Fitting a minibinder to a RidA family protein

We start with a helical minibinder of 74 residues, and the model cannot say with any assurance where it sits on its target, a RidA family protein from Actinomycetota.

Here is the starting design: NAKGKYAGITKEEAEELEATLAAVQEAKRPLQQLIREYGEKDPVLHELVMELLPPLTDAEATIKDALFDYEQAN

And here is the target: MVQPAGHYELYTTEQGWVFVSGQTGEDGDRLAPDLSAQTAQAIRNIATILEGAGASLEDVKKTTCFLANIDDFAEFNAAYARGMGTAKPARSTVGVAGLPDGALVEIEAWAFLRQ

Modelled complex:
């Protein structure tokens, strides 16, 4: 189970929206071994956080995906599609100068719960 | 092009995993409903459900990975 590493919540809610903090491929204290495994784990972490808010991946409307190396895009894209399954939100993907603790990918999500 | 970790499962094994996947998904639905209806107003129930839901989601993800590898190999 992931925990906040600083001054933030894993998620917040407002008027049906669920804002999920950026998730890396950490499972407890360990990063998964490669980009594909980290992508799968980041999505699983998002799914678990969403469950705590009463939501699921099917409720996600937008993701932003940060890659430590944009040259990994094709591998990331395949792993992301696999992990998201039938959920197909709007997405941005960008390369960044770096991610914490040697992470290769970080994903943040916004979900909406209809009442 | 390397095959995935679970590419060697048989058609019969894949069919049994499809049935298992459906069962896991069915088990999740009432728990999801409990969180939606009572999660904020009953913290003890929320805690209980959050002991149950994440392991089921992990199981679901694992089964989906195995089926994906099977489909890519067959």
């Amino acid at each position: 189970m992931v925990q906040p590493a600083g001054h933030y919540e894993l998620y917040t809610t407002e008027q049906g929206w669920v804002f999920v903090s950026g998730q890396t491929g950490e499972d407890g204290d360990r990063l998964a071994p490669d980009l594909s495994a980290q992508t799968a784990q980041a999505i699983r972490n998002i799914a678990t956080i969403l469950e705590g808010a009463g939501a699921s991946l099917e409720d996600v409307k937008k993701t932003t995906c940060f890659l430590a190396n944009i040259d990994d895009f094709a591998e990331f894209n395949a792993a992301y599609a696999r992990g998201m399954g039938t959920a197909k939100p709007a997405r941005s993907t960008v390369g960044v100068a770096g991610l914490p603790d040697g992470a290769l990918v970080e994903i943040e999500a916004w979900a909406f719960l209809r009442q | 092009n390397a095959k995935g970790k679970y590419a060697g499962i048989t058609k019969e094994e894949a069919e049994e995993l499809e049935a298992t996947l459906a069962a896991v998904q069915e088990a999740k639905r009432p728990l999801q409903q409990l969180i939606r209806e009572y999660g904020e107003k009953d913290p003890v129930l929320h805690e209980l459900v959050m002991e149950l839901l994440p392991p089921l989601t992990d199981a679901e993800a694992t089964i989906k990975d195995a089926l994906f590898d099977y489909e890519q190999a067959n």

All the structures and effects we will discuss are computed predictions, untested by experiment. Each candidate makes one or more swaps in the best binder so far, which we call the parent sequence.

Our first candidate is K28F, in the binder's first helix. Relative to the parent sequence, it makes the predicted interaction weaker. A flexible, positively charged side chain becomes an aromatic ring, but neither version has a reliable placement, so contacts cannot tell us why. We keep K28.

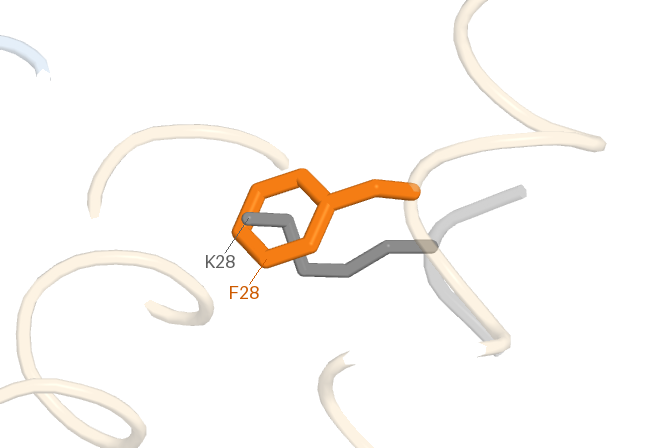
K28F, with the old binder overlaid on the new pose, has its old side chain in gray and its new one in orange; target residues, blue in close-ups, are too distant to appear here. Dashes in these pictures mark polar contacts in a single prediction; the text counts only contacts that most of the models share.

Next comes I35T/L53R, probably a worse binder by the model's estimate. Each helix gives up a hydrophobic side chain, for a small polar one in the first and a charged one in the second. The pose remains uncertain, we cannot separate the two swaps, and both are dropped.

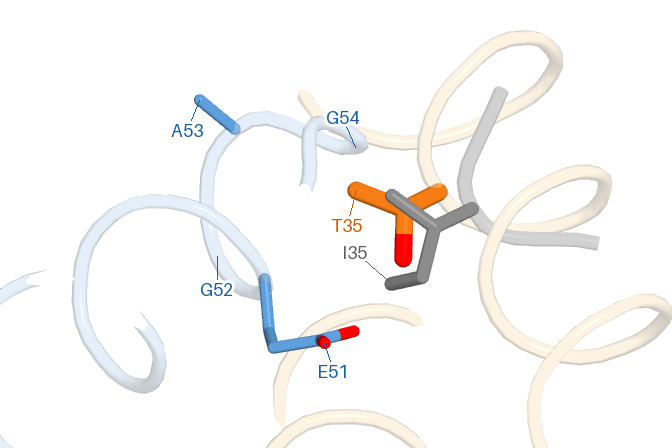
The binder's I35T swap is shown with target E51, G52, A53 and G54.

From what the model says, L53I likely diminishes binding. This swap merely moves a branch closer to the backbone, which helices generally tolerate less well. With no dependable pose, though, the cause stays open. Leucine remains.

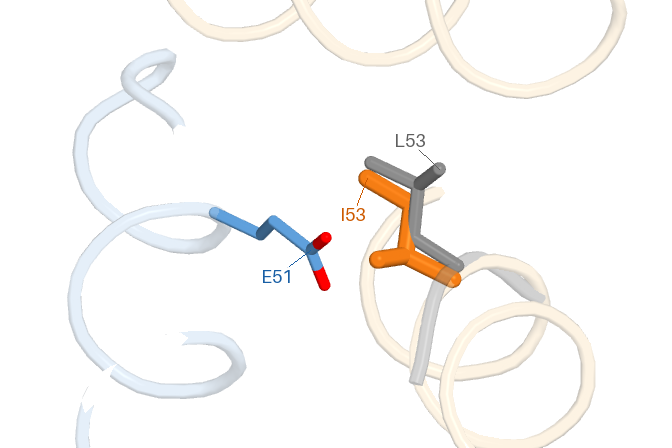
L53I appears with target E51.

Compared with the parent sequence, F68E makes the predicted interaction neither stronger nor weaker. Trading a ring for an acid late in the second helix is a big chemical change, yet the binder still has no clear place on the target. We retain F68.

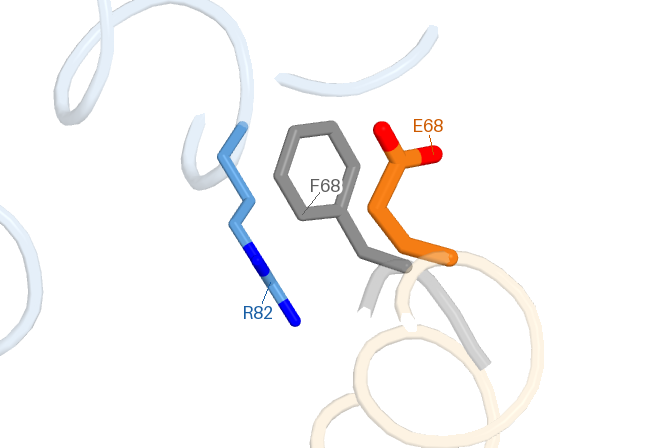
F68E is drawn with target R82.

Now T57F, which is predicted to be a worse binder. Midway along the second helix, a small side chain with a hydroxyl gives way to a bulky hydrophobe. There are no trustworthy contacts to compare, and threonine stays.

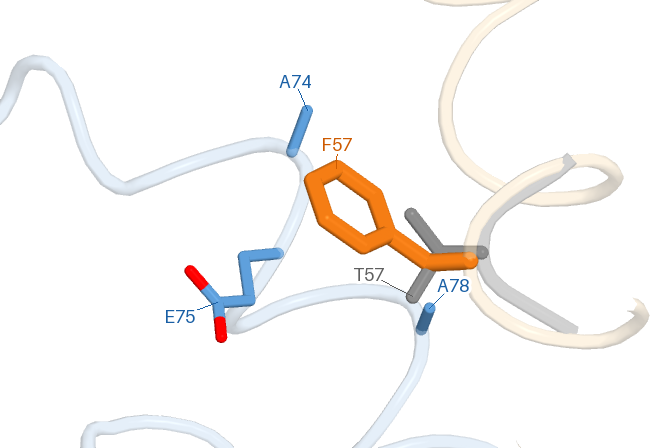
T57F is shown with target A74, E75 and A78, the old binder overlaid on the new pose.

According to the model, R36K likely has little effect on binding. It preserves a positive charge on the first helix while exchanging a guanidinium group for an amine. The placement is unresolved either way, and we keep arginine.

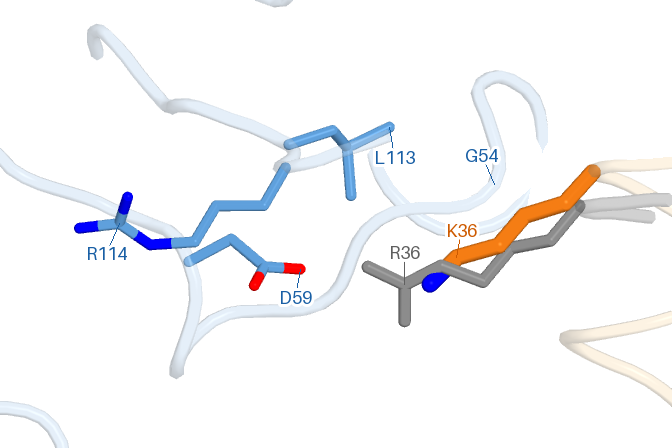
R36K appears with target G54, D59, L113 and R114.

Against the parent sequence, L53F weakens the computed interaction. An aromatic ring, like isoleucine before it, fails to match leucine, which suggests that hydrophobicity alone is not enough here. We again lack a pose that could explain it, and the swap is discarded.

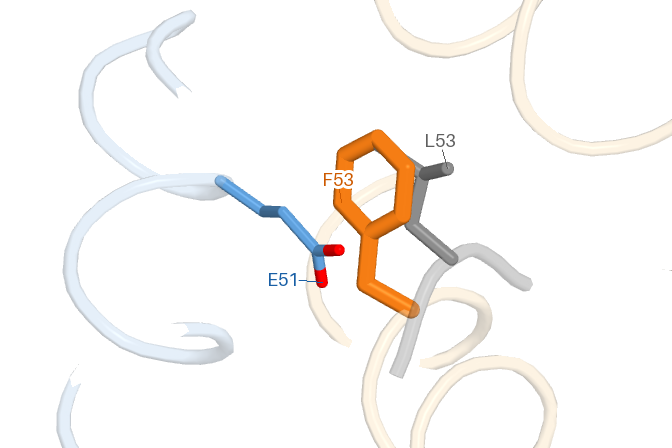
L53F is drawn with target E51.

Then we have I35L/M50P, expected to be a worse binder. The first swap is conservative, whereas proline lacks the backbone NH that a helix uses for hydrogen bonding. Disruption of the second helix is plausible, but the swaps come together and the pose is unsettled. Neither is kept.

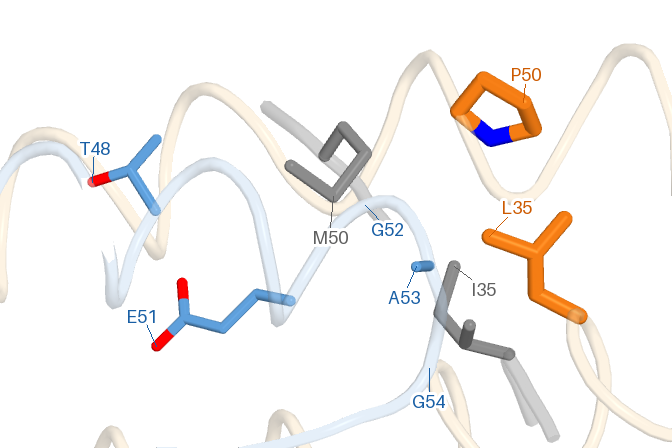
I35L/M50P is shown with target T48, E51, G52, A53 and G54.

From what the model says, A61F likely enhances binding. With alanine at this second-helix position, the binder had no definite placement. Now the ring rests against target I43, R44, A47 and L57, all helical residues. Their hydrocarbon side chains, including the stem of the arginine, offer a nonpolar patch, and we can infer that phenylalanine anchors the binder where a methyl group is too small. This becomes the parent sequence.

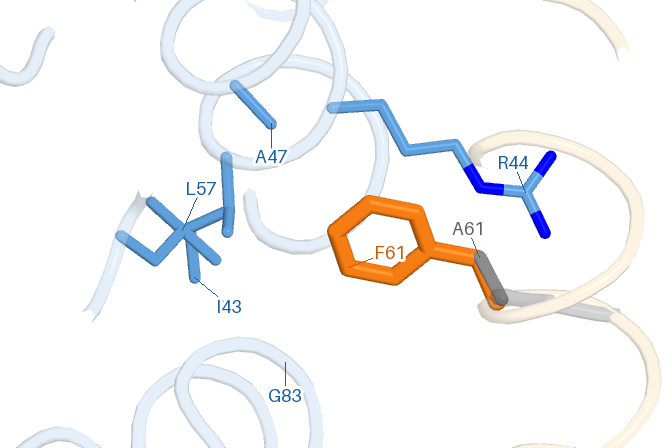
A61F appears with target I43, R44, A47, L57 and G83.

Relative to that parent sequence, K3E/Q32L/K64N makes the predicted interaction much stronger. On the first helix, Q32 only grazed target S56, while L32 lies against target E51, G54 and A55. On the second, K64 had no lasting partner, while N64 meets target G85. Binder position 3, in a loop, makes no consistent contact in either form.

The wider interface shifts too. Binder Q25 gains a hydrogen bond to target T86, and binder R36 and D65 settle against target L113 and R82, respectively. Meanwhile, binder H46 loses its hydrogen bond to the target's G52 backbone, and binder P54 leaves target T48. Leucine plausibly suits the surface exposed by small glycine and alanine residues, but no single swap can take the credit. All three go forward.

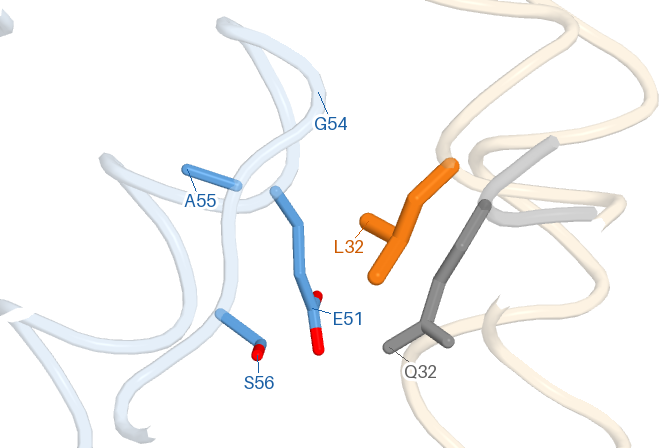
Q32L is drawn with target E51, G54, A55 and S56.

Our next candidate is F61L, probably a worse binder in the model's view. Where the ring covered target I43, R44, A47 and L57, leucine just brushes R44 and G83. Binder H46 regains its bond to target G52 and binder T57 meets target R44, but binder R36 loses its hydrogen bond to the target's G54 backbone. Leucine seems too small, or the wrong shape, for the patch. We keep F61.

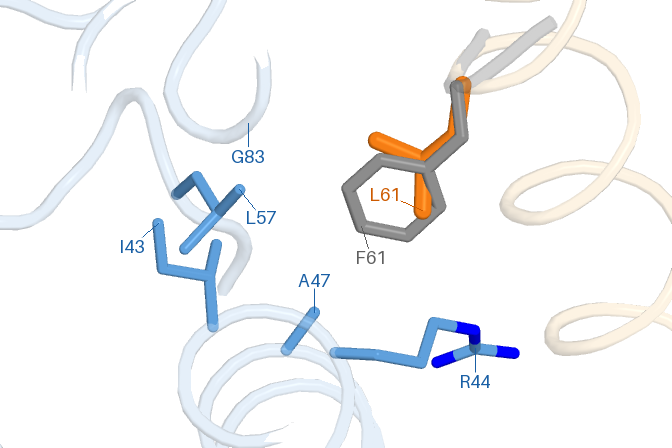
F61L is shown with target I43, R44, A47, L57 and G83.

R36K comes up again, and the model says it likely diminishes binding. Arginine hydrogen-bonds to the target's G54 backbone and leans on G54 and L113. Lysine instead bonds to the target's R114 backbone and touches Q115, while the links from binder Q25 to target T86 and binder N64 to target G85 disappear. This swap looked neutral earlier, so arginine's broad, flat end may matter only once the binder has a defined seat. R36 stays.

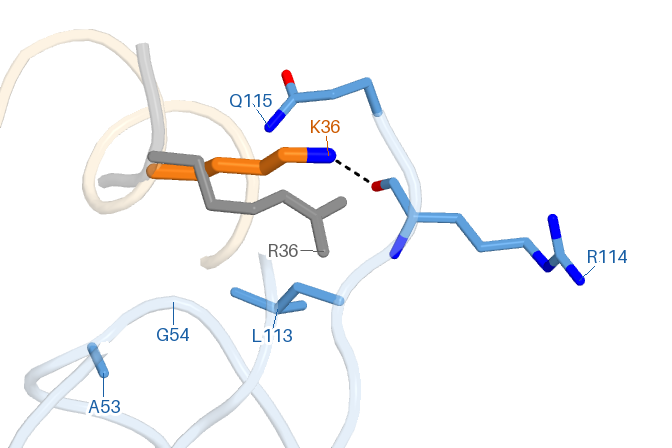
R36K appears with target A53, G54, L113, R114 and Q115.

Relative to the parent sequence, D65A makes the modelled interaction stronger. This second-helix aspartate lies against target R82 and forms a salt bridge with it. Alanine keeps the contact without the bridge, and binder F61 now also reaches target G83. An exposed salt bridge can be worth little, and perhaps a small, helix-favoring residue allows a closer fit. We carry A65 forward.

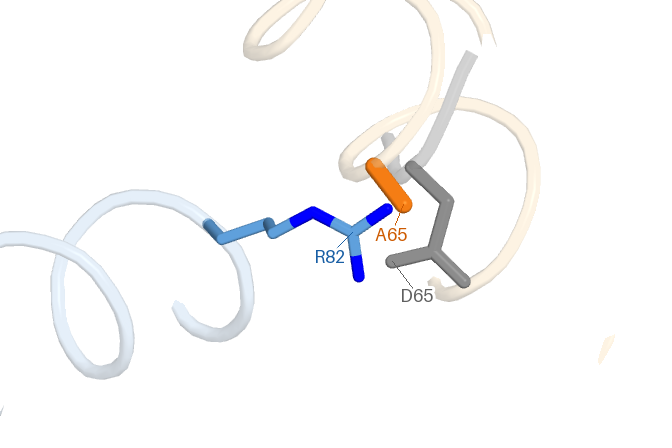
D65A is drawn with target R82.

Now take A27T/H46K, predicted to be a better binder. Position 27, on the first helix, has no stable target contact before or after. On the second helix, H46 only skimmed target G52, whereas K46 rests against it and hydrogen-bonds to its backbone. Binder R36 also gains a bond to the target's R114 backbone. Lysine's reach may help it find the carbonyl, although the pair leaves its share uncertain. Both swaps join the parent sequence.

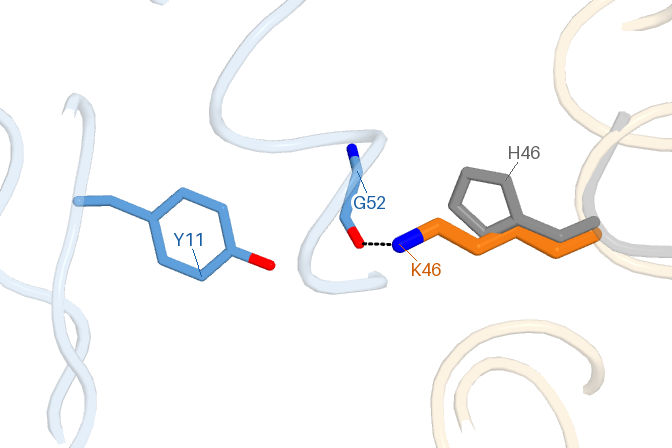
H46K is shown with target Y11 and G52.

From what the model says, L53Y/F61Y likely diminishes binding by a wide margin. Binder position 53 touches target E51 either way. Y61, however, loses target I43, A47 and L57 and sits against A40, R44 and G83, while binder R36 switches its hydrogen bond from the backbone of target R114 to that of G54. The added hydroxyl may be unwelcome in the nonpolar patch, but L53Y could contribute, since L53F also fared worse. We take neither.

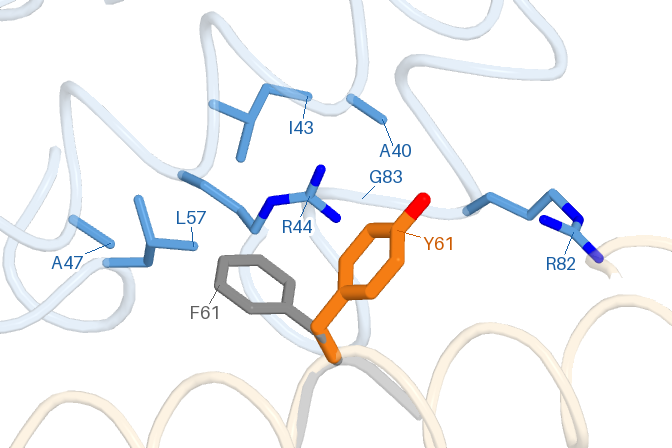
F61Y appears with target A40, I43, R44, A47, L57, R82 and G83.

Compared with the parent sequence, I63L leaves the predicted interaction about as strong. Neither side chain engages the target consistently from this second-helix position. Binder N64 gains a hydrogen bond to the target's G83 backbone, but binder E60 comes near the similarly negative target E58, and the two effects may offset each other. I63 is retained.

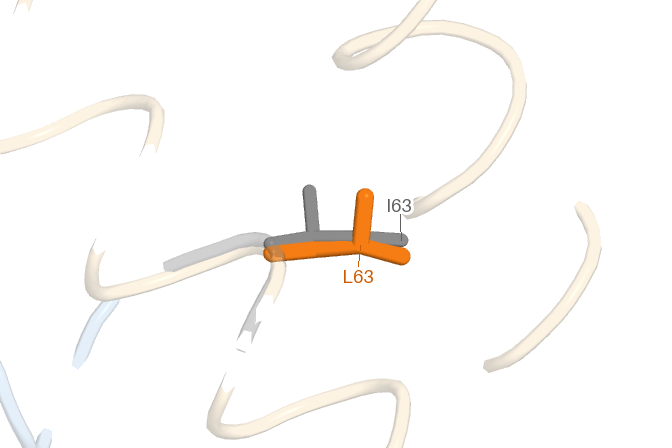
I63L is shown, with no target residue near enough to draw.

Our best design therefore carries K3E/A27T/Q32L/H46K/A61F/K64N/D65A. It is predicted to bind far better than the start, with a confidently modelled interface.

Its sequence is: NAEGKYAGITKEEAEELEATLAAVQETKRPLLQLIREYGEKDPVLKELVMELLPPLTDAEFTINAALFDYEQAN

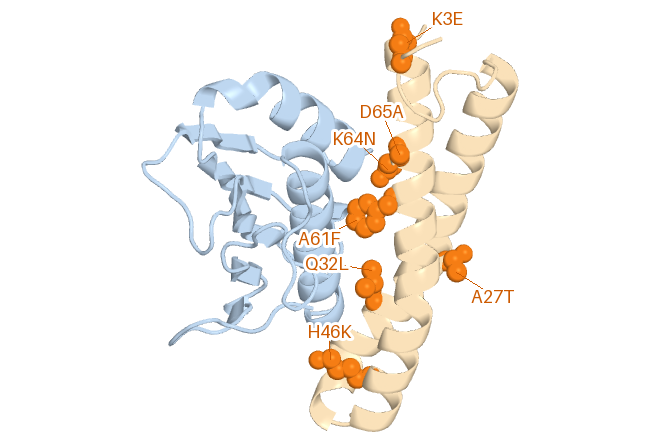
The whole final complex has the target in pale blue, the binder in pale orange and the side chains that differ from the start as orange spheres.

So what does this target want? The predictions favor phenylalanine at binder position 61, against target I43, R44, A47 and L57, and a small alanine at 65 beside target R82. Around them, binder D58 and D69 form salt bridges with target R44 and R82, binder F68 covers target A78, A81 and R82, and binder N64 and Q25 meet the target loop at G85 and T86.

Along the target's stretch from E51 to A55, the favored design offers aliphatic side chains at 32, 35, 50 and 53, with binder K28 and T57 as polar partners for target E51. Long hydrogen-bond donors, binder R36 and K46, reach the target backbone. Support for L32, N64 and K46 comes only from combined swaps. The predictions argue against alanine or leucine at 61, aspartate at 65, lysine at 36 once the binder is seated and, most strongly, tyrosines at 53 and 61 together.